Designing a minibinder against an Actinomycetes PRD domain-containing protein

Target sequence, possibly one domain of the protein: MDRLLAERLDIFERTGQAAPDICRFVRDELHALDAGGGAVTEDSAGTLVSHLLMALQRARDGAALSDFPADETVRAELEGHPDAVERARALAARARSVLGTGLPEQEVRFLALHLALLGQREATR

Starting binder sequence: EEEEEEEEEEEEEDEGLSPEERARRRTYNFLKRRLEKDEERVEKVLENPGGQSPSLLKNYKKYAEDGMRGWRQIVEQARAALQ

The two are predicted to dock like this:
Amino acid sequence: MDRLLAERLDIFERTGQAAPDICRFVRDELHALDAGGGAVTEDSAGTLVSHLLMALQRARDGAALSDFPADETVRAELEGHPDAVERARALAARARSVLGTGLPEQEVRFLALHLALLGQREATR
Amino acid sequence: EEEEEEEEEEEEEDEGLSPEERARRRTYNFLKRRLEKDEERVEKVLENPGGQSPSLLKNYKKYAEDGMRGWRQIVEQARAALQ
Repeated sequence: MDRLLAERLDIFERTGQAAPDICRFVRDELHALDAGGGAVTEDSAGTLVSHLLMALQRARDGAALSDFPADETVRAELEGHPDAVERARALAARARSVLGTGLPEQEVRFLALHLALLGQREATR
Repeated sequence: EEEEEEEEEEEEEDEGLSPEERARRRTYNFLKRRLEKDEERVEKVLENPGGQSPSLLKNYKKYAEDGMRGWRQIVEQARAALQ
């Protein structure tokens, strides 16, 4: 894993932004993404990591976002990225299994959009 | 003429500070720099879409802003510790 990305996880953990088990889960997920050939670096995935940590912590605290913008435009955009949706749903299922905390559907869609963006920028290299 | 002013001036000010105060100042500057890099990164993605749809980029912006709120809280905690 990218050293700067690992450092980001450590910082969010040490400052109390996300619990240690959530940080371990996200670290393991990033290792899996990186092994799958994605460009998982601080530059490509830093914002994904920060949001995912915050989203999982919110879900555990019962404070899931309810004002996710433009559900219809999000859904339409995702119709072009079925692989990203499947990856996001699988991650959420693993989070339920490992952490006891699932992601609400809006957060799963948000994650899918970010995974789609990551895949698109990798493909245009 | 304002060379590595950030670090060299910090080092000069640090000579008048306890080791703990120097460490807190270095931590603050480091975290502030990481936030600034994230802000720059997000701006670059938005300015150079690379074929992404406007809808995708709008949602990316919201996603990135959520993560940056976490960074801003971290930086503010570090700034407050300087006093």

Nothing here is measured: the structures and the effects on binding are all computed predictions.

1. What is the predicted effect on binding of changing the binder's L to Q at position 31 and R to V at position 34? Result: Negative. In helix 2, L31 rests against the target's I11, while R34 forms salt bridges with target E7 and E42 and a hydrogen bond to the L4 backbone. Q31 and V34 only graze the target, and the binder's Q52 loses its hydrogen bond to target R121. Either mutation could be responsible. The starting design remains the running best.

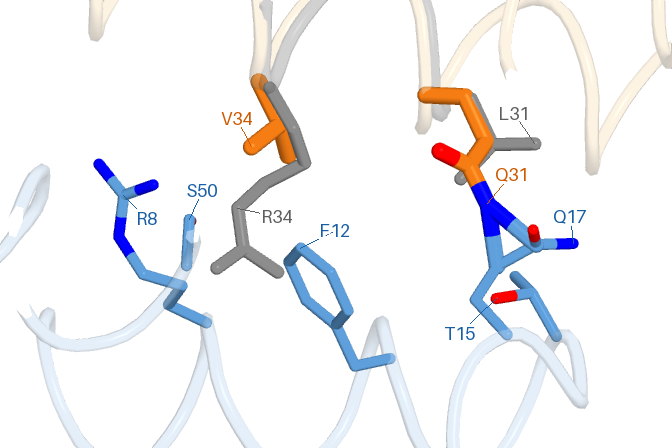
Mutations L to Q at 31 and R to V at 34, with the old binder laid onto the new pose: old side chains gray, new ones orange, and target R8, F12, T15, Q17 and S50 blue. Dashes in these pictures mark polar contacts in a single prediction; some don't hold up in repeat predictions, and the text doesn't count them.

2. What affinity change is expected from L to K at position 31 with D to Y at position 38? Result: A large decrease. The binder cannot be placed reliably, so its new contacts are unknown. The mutations remove a hydrophobic partner for target I11 and the helix 2 acid that pairs with target R8, and both losses may matter.

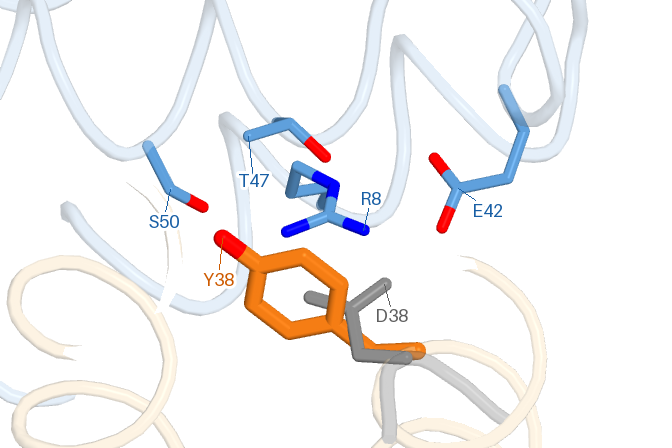
D to Y at position 38, with target R8, E42, T47 and S50.

3. Is the design with I to M at position 74 predicted to bind more strongly? Result: No, it appears comparable. From helix 3, either side chain nestles against target I11, F12, T15 and Q17, suggesting that this patch accepts both branched and unbranched hydrophobic residues. The running best keeps I74.

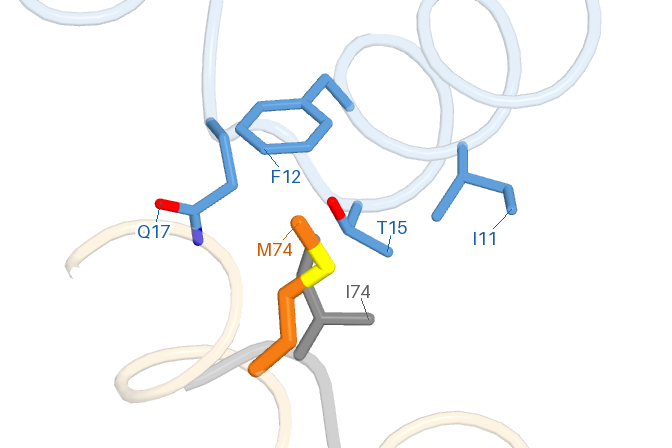
I to M at position 74, with target I11, F12, T15 and Q17.

4. Does R to Q at position 34 help or hurt predicted binding? Result: Hurts. Neutral glutamine keeps none of arginine's links to target L4, E7 and E42, and the hydrogen bond from binder Q52 to target R121 disappears again. This mutation stands alone, so it suggests that positive charge matters beside these target acids.

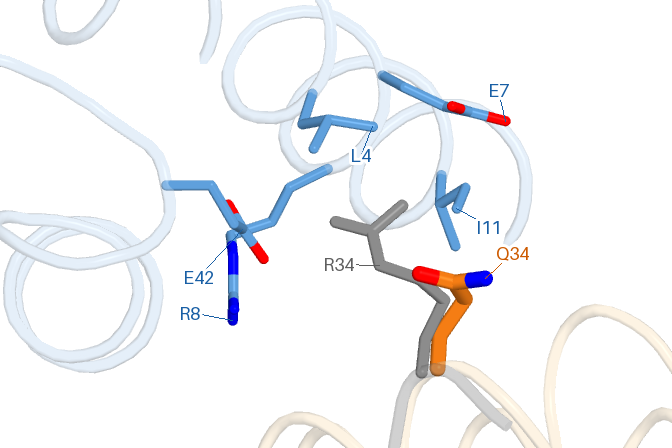
R to Q at position 34, with target L4, E7, R8, I11 and E42.

5. What is the computed effect on binding of Q to S at position 73? Result: Neutral. Both residues merely brush target Q17 from helix 3, so shortening the side chain probably gives up little. The mutation is not kept.

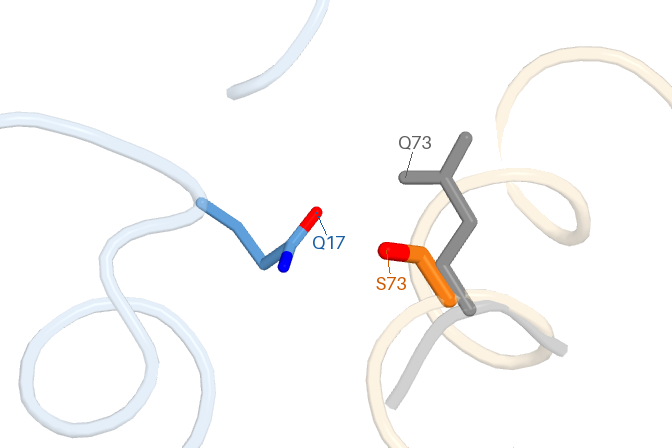
Q to S at position 73, with target Q17.

6. How is affinity expected to change with S to N at position 55 and I to G at position 74? Result: A large decrease, with no dependable model of the complex. S55 only skims target T73 and E77, whereas I74 covers the patch around target I11 and F12. Glycine removes that side chain and may loosen helix 3, making it the likelier cause, though neither mutation is tested alone.

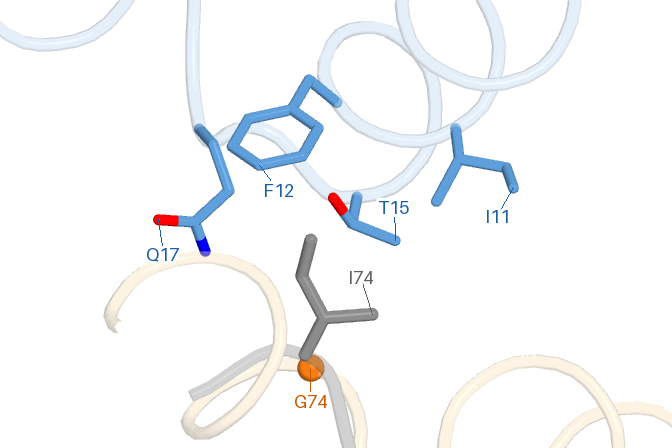
I to G at position 74, laid onto the earlier design's pose, with target I11, F12, T15 and Q17.

7. Is binding predicted to strengthen with Q to F at position 77? Result: No, it appears weaker. Q77, in helix 3, lies just within reach of the target's polar T15 and Q17. A bulky aromatic ring may suit that edge poorly, but the new arrangement is too uncertain to tell.

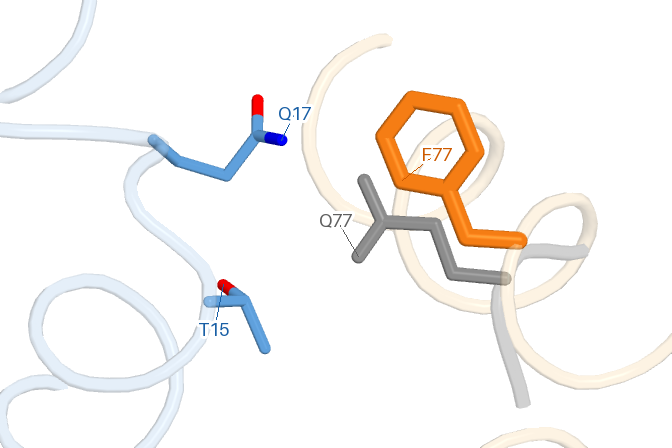
Q to F at position 77, with target T15 and Q17.

8. Does L to P at position 56 help or hurt modelled binding? Result: Hurts. L56 sits against target E77, L113 and L117. Proline has less reach and lacks the backbone NH used in helical hydrogen bonding, so it may sacrifice packing or distort helix 3. Its own contacts cannot be assigned with confidence.

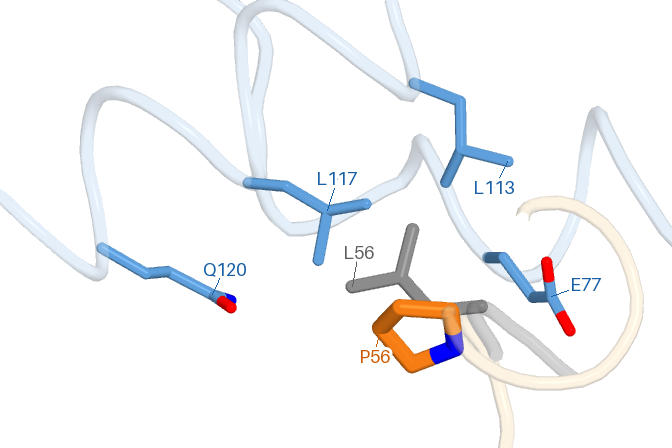
L to P at position 56, with target E77, L113, L117 and Q120.

9. What is the predicted effect on binding of V to M at position 45 with G to L at position 67? Result: Negative. V45 in helix 2 leans on target R121, and G67 in helix 3 lightly touches target F12, S50 and H51. Larger residues might crowd either site, but without a trustworthy pose that remains a guess.

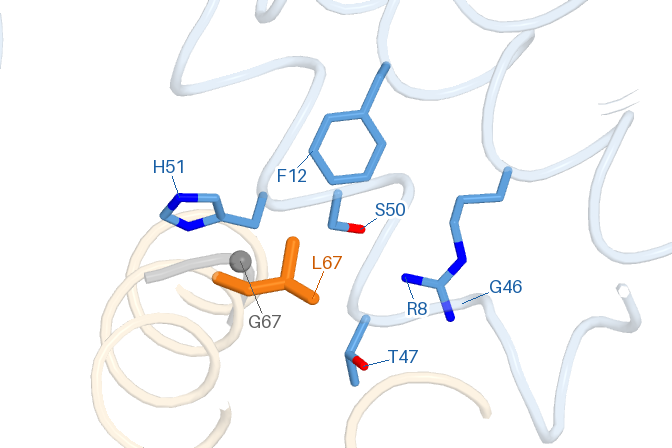
G to L at position 67, laid onto the earlier design's pose, with target residues including F12, S50 and H51.

10. What is the expected affinity change for A to M at position 64? Result: A large decrease. A64, in helix 3, makes only glancing contact with target T47, yet the mutant has no clear placement on the target. The contacts do not explain this; perhaps only a small side chain fits.

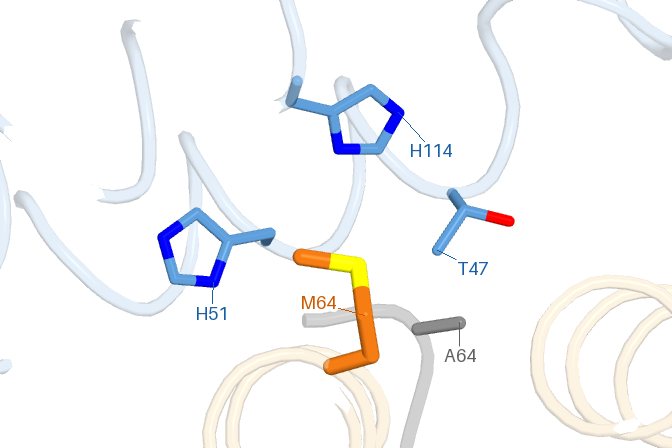
A to M at position 64, with target T47, H51 and H114.

11. Is the design with R to W at position 34 and N to D at position 48 predicted to bind more strongly? Result: No, it appears to bind more weakly, and its pose is uncertain. Tryptophan cannot reproduce arginine's salt bridges to target E7 and E42, which plausibly contributes. N48 lies in a loop at the fringe of target R121, and the effect of an acid there cannot be separated out.

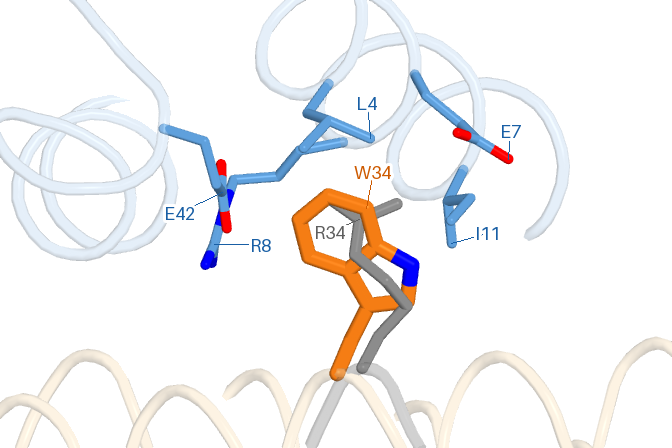
R to W at position 34, with target L4, E7, R8, I11 and E42.

12. Does R to Y at position 41 with Q to L at position 52 help or hurt predicted binding? Result: Hurts badly. R41 in helix 2 lies against target E42 and pairs with D43, despite the nearby positive charge of target R8. The loop residue Q52 contacts target L117 and Q120 and hydrogen bonds to R121. No reliable complex emerges, but tyrosine lacks the charge and leucine the amide, so either loss could count.

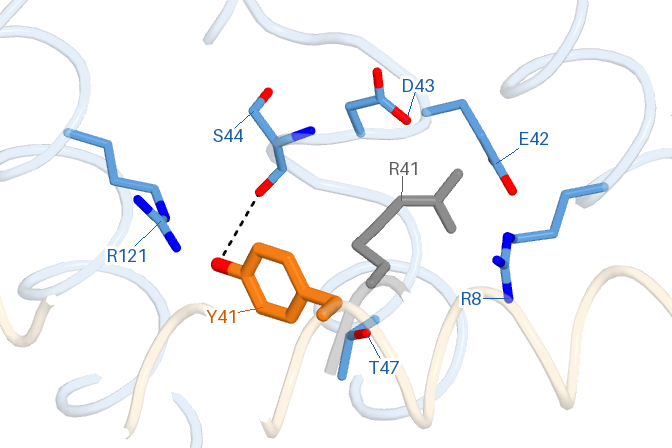
R to Y at position 41, with target residues including R8, E42 and D43.

13. What is the computed effect on binding of Y to M at position 63? Result: Positive. In helix 3, Y63 fits against target L48, H51, F110 and H114. M63 gives up L48, keeps the others and reaches target L113. A flexible hydrophobic chain may follow this surface better than a rigid ring. This design becomes the running best.

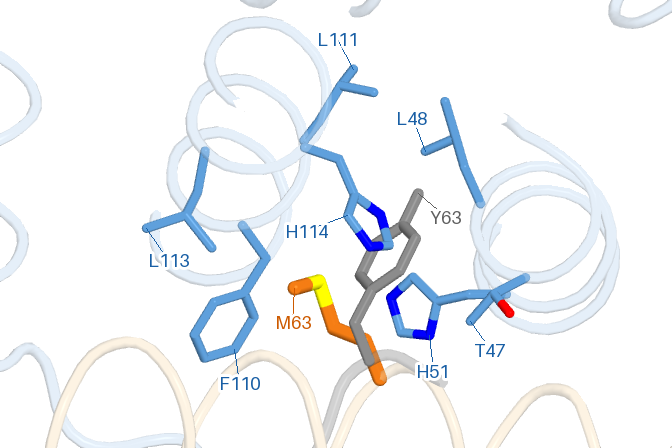
Y to M at position 63, with target residues including L48, H51, F110, L113 and H114.

14. With M63 in place, what affinity change is expected from R to Y at position 34 and L to I at position 56? Result: A large decrease. Y34 hydrogen bonds to target E7 and the L4 backbone and rests on E7 and I11, but the salt bridges are gone. I56 keeps target E77 and trades L113 for L117, while binder Y60 gains contact with target T47. Lost charge, or isoleucine's branching near the helix backbone, may outweigh the new contacts. Neither mutation is kept.

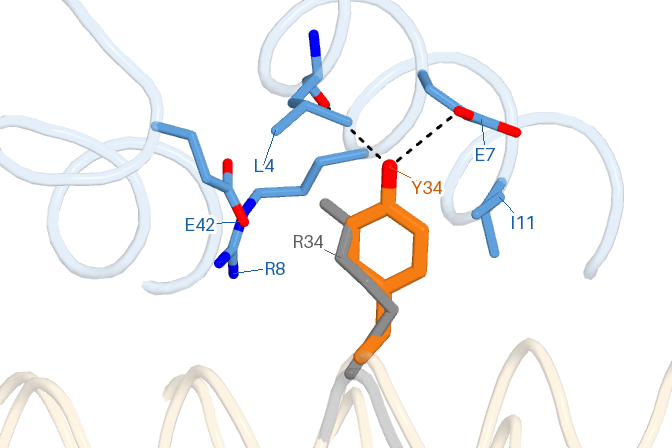
R to Y at position 34, with target L4, E7, R8, I11 and E42.

15. Is binding predicted to strengthen with R to K at position 34 and L to M at position 56? Result: Yes, it appears stronger. K34 keeps the salt bridge to target E7, loses the links to L4 and E42, and avoids the like charge of target R8. M56 keeps target E77 and exchanges L113 for H81, L117 and Q120. Elsewhere, binder Q77 gains a hydrogen bond to the target's T15 backbone, and binder F30 leaves E7. Reduced repulsion or broader packing could explain the gain, and both mutations join the running best.

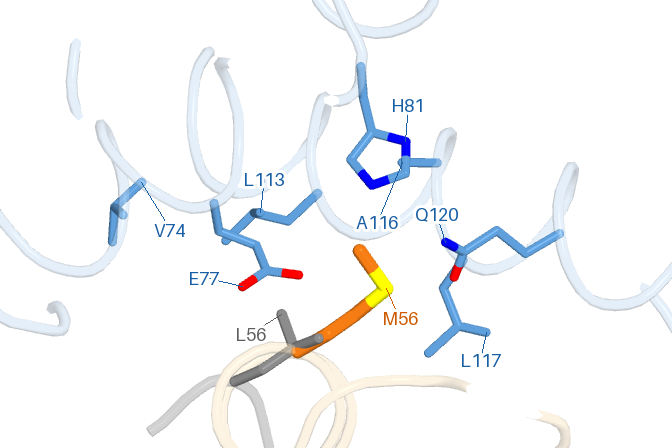
L to M at position 56, with target residues including E77, H81, L113, L117 and Q120.

16. Does L to Y at position 57 help or hurt modelled binding? Result: Hurts. Either residue scarcely reaches target L117 from helix 3. However, binder N48 and Q52 lose their hydrogen bonds to target R121, and binder D66 loses its packing against target H51. The larger ring may shift how the binder sits, and L57 stays.

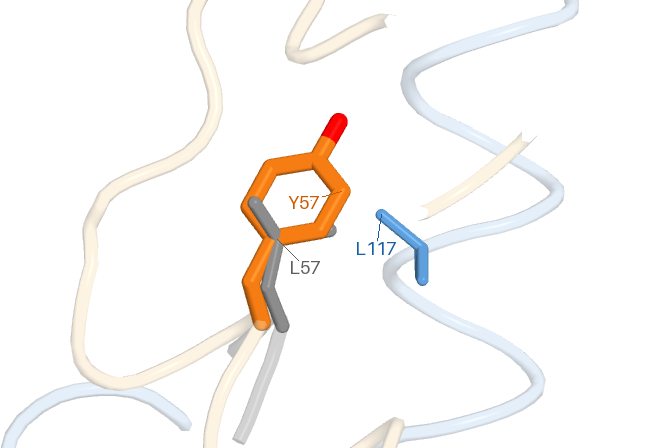
L to Y at position 57, with target L117.

The best design overall is design 15, predicted to be a far better binder than the start. It carries R to K at position 34, L to M at position 56 and Y to M at position 63, and its interface is modelled with confidence.

Final binder sequence: EEEEEEEEEEEEEDEGLSPEERARRRTYNFLKRKLEKDEERVEKVLENPGGQSPSMLKNYKKMAEDGMRGWRQIVEQARAALQ

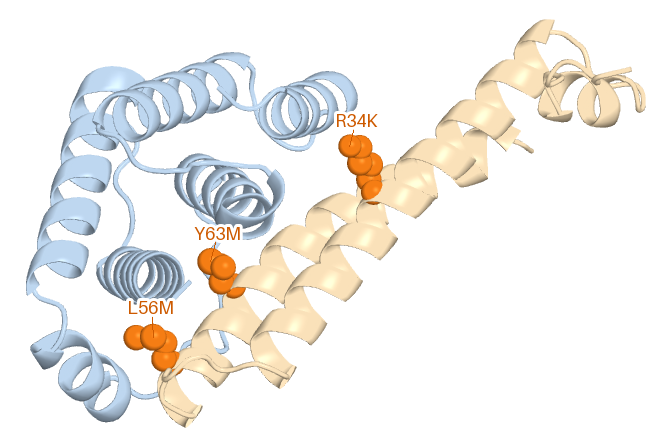
The final complex, with the target pale blue, the binder pale orange and side chains that differ from the start as orange spheres.

What does this target want from a binder? Along helix 2, the predictions favor complementary charges: K34 for target E7, D38 for target R8, and R41 for target E42 and D43. The evidence is clearest at position 34, where every design with an uncharged residue fares worse.

Along helix 3, they favor hydrophobic packing. Methionine suits position 63, against target H51, F110 and H114, and may suit position 56, near target H81 and L117, though it is tested there only alongside K34. Binder L31, W71 and I74 cover the patch around target I11, with methionine comparable at 74. In the final model, binder Y60 also rests on target H114 and L117, while polar links join binder Q52 to target Q120 and R121, S53 to target E77, and D66 to target H51 and R58.

The predictions argue against proline at binder position 56, a long side chain like methionine at 64, tyrosine at 57 and phenylalanine at 77. Glycine at 74 and leucine at 67 also look unfavorable, though each appears only with another mutation.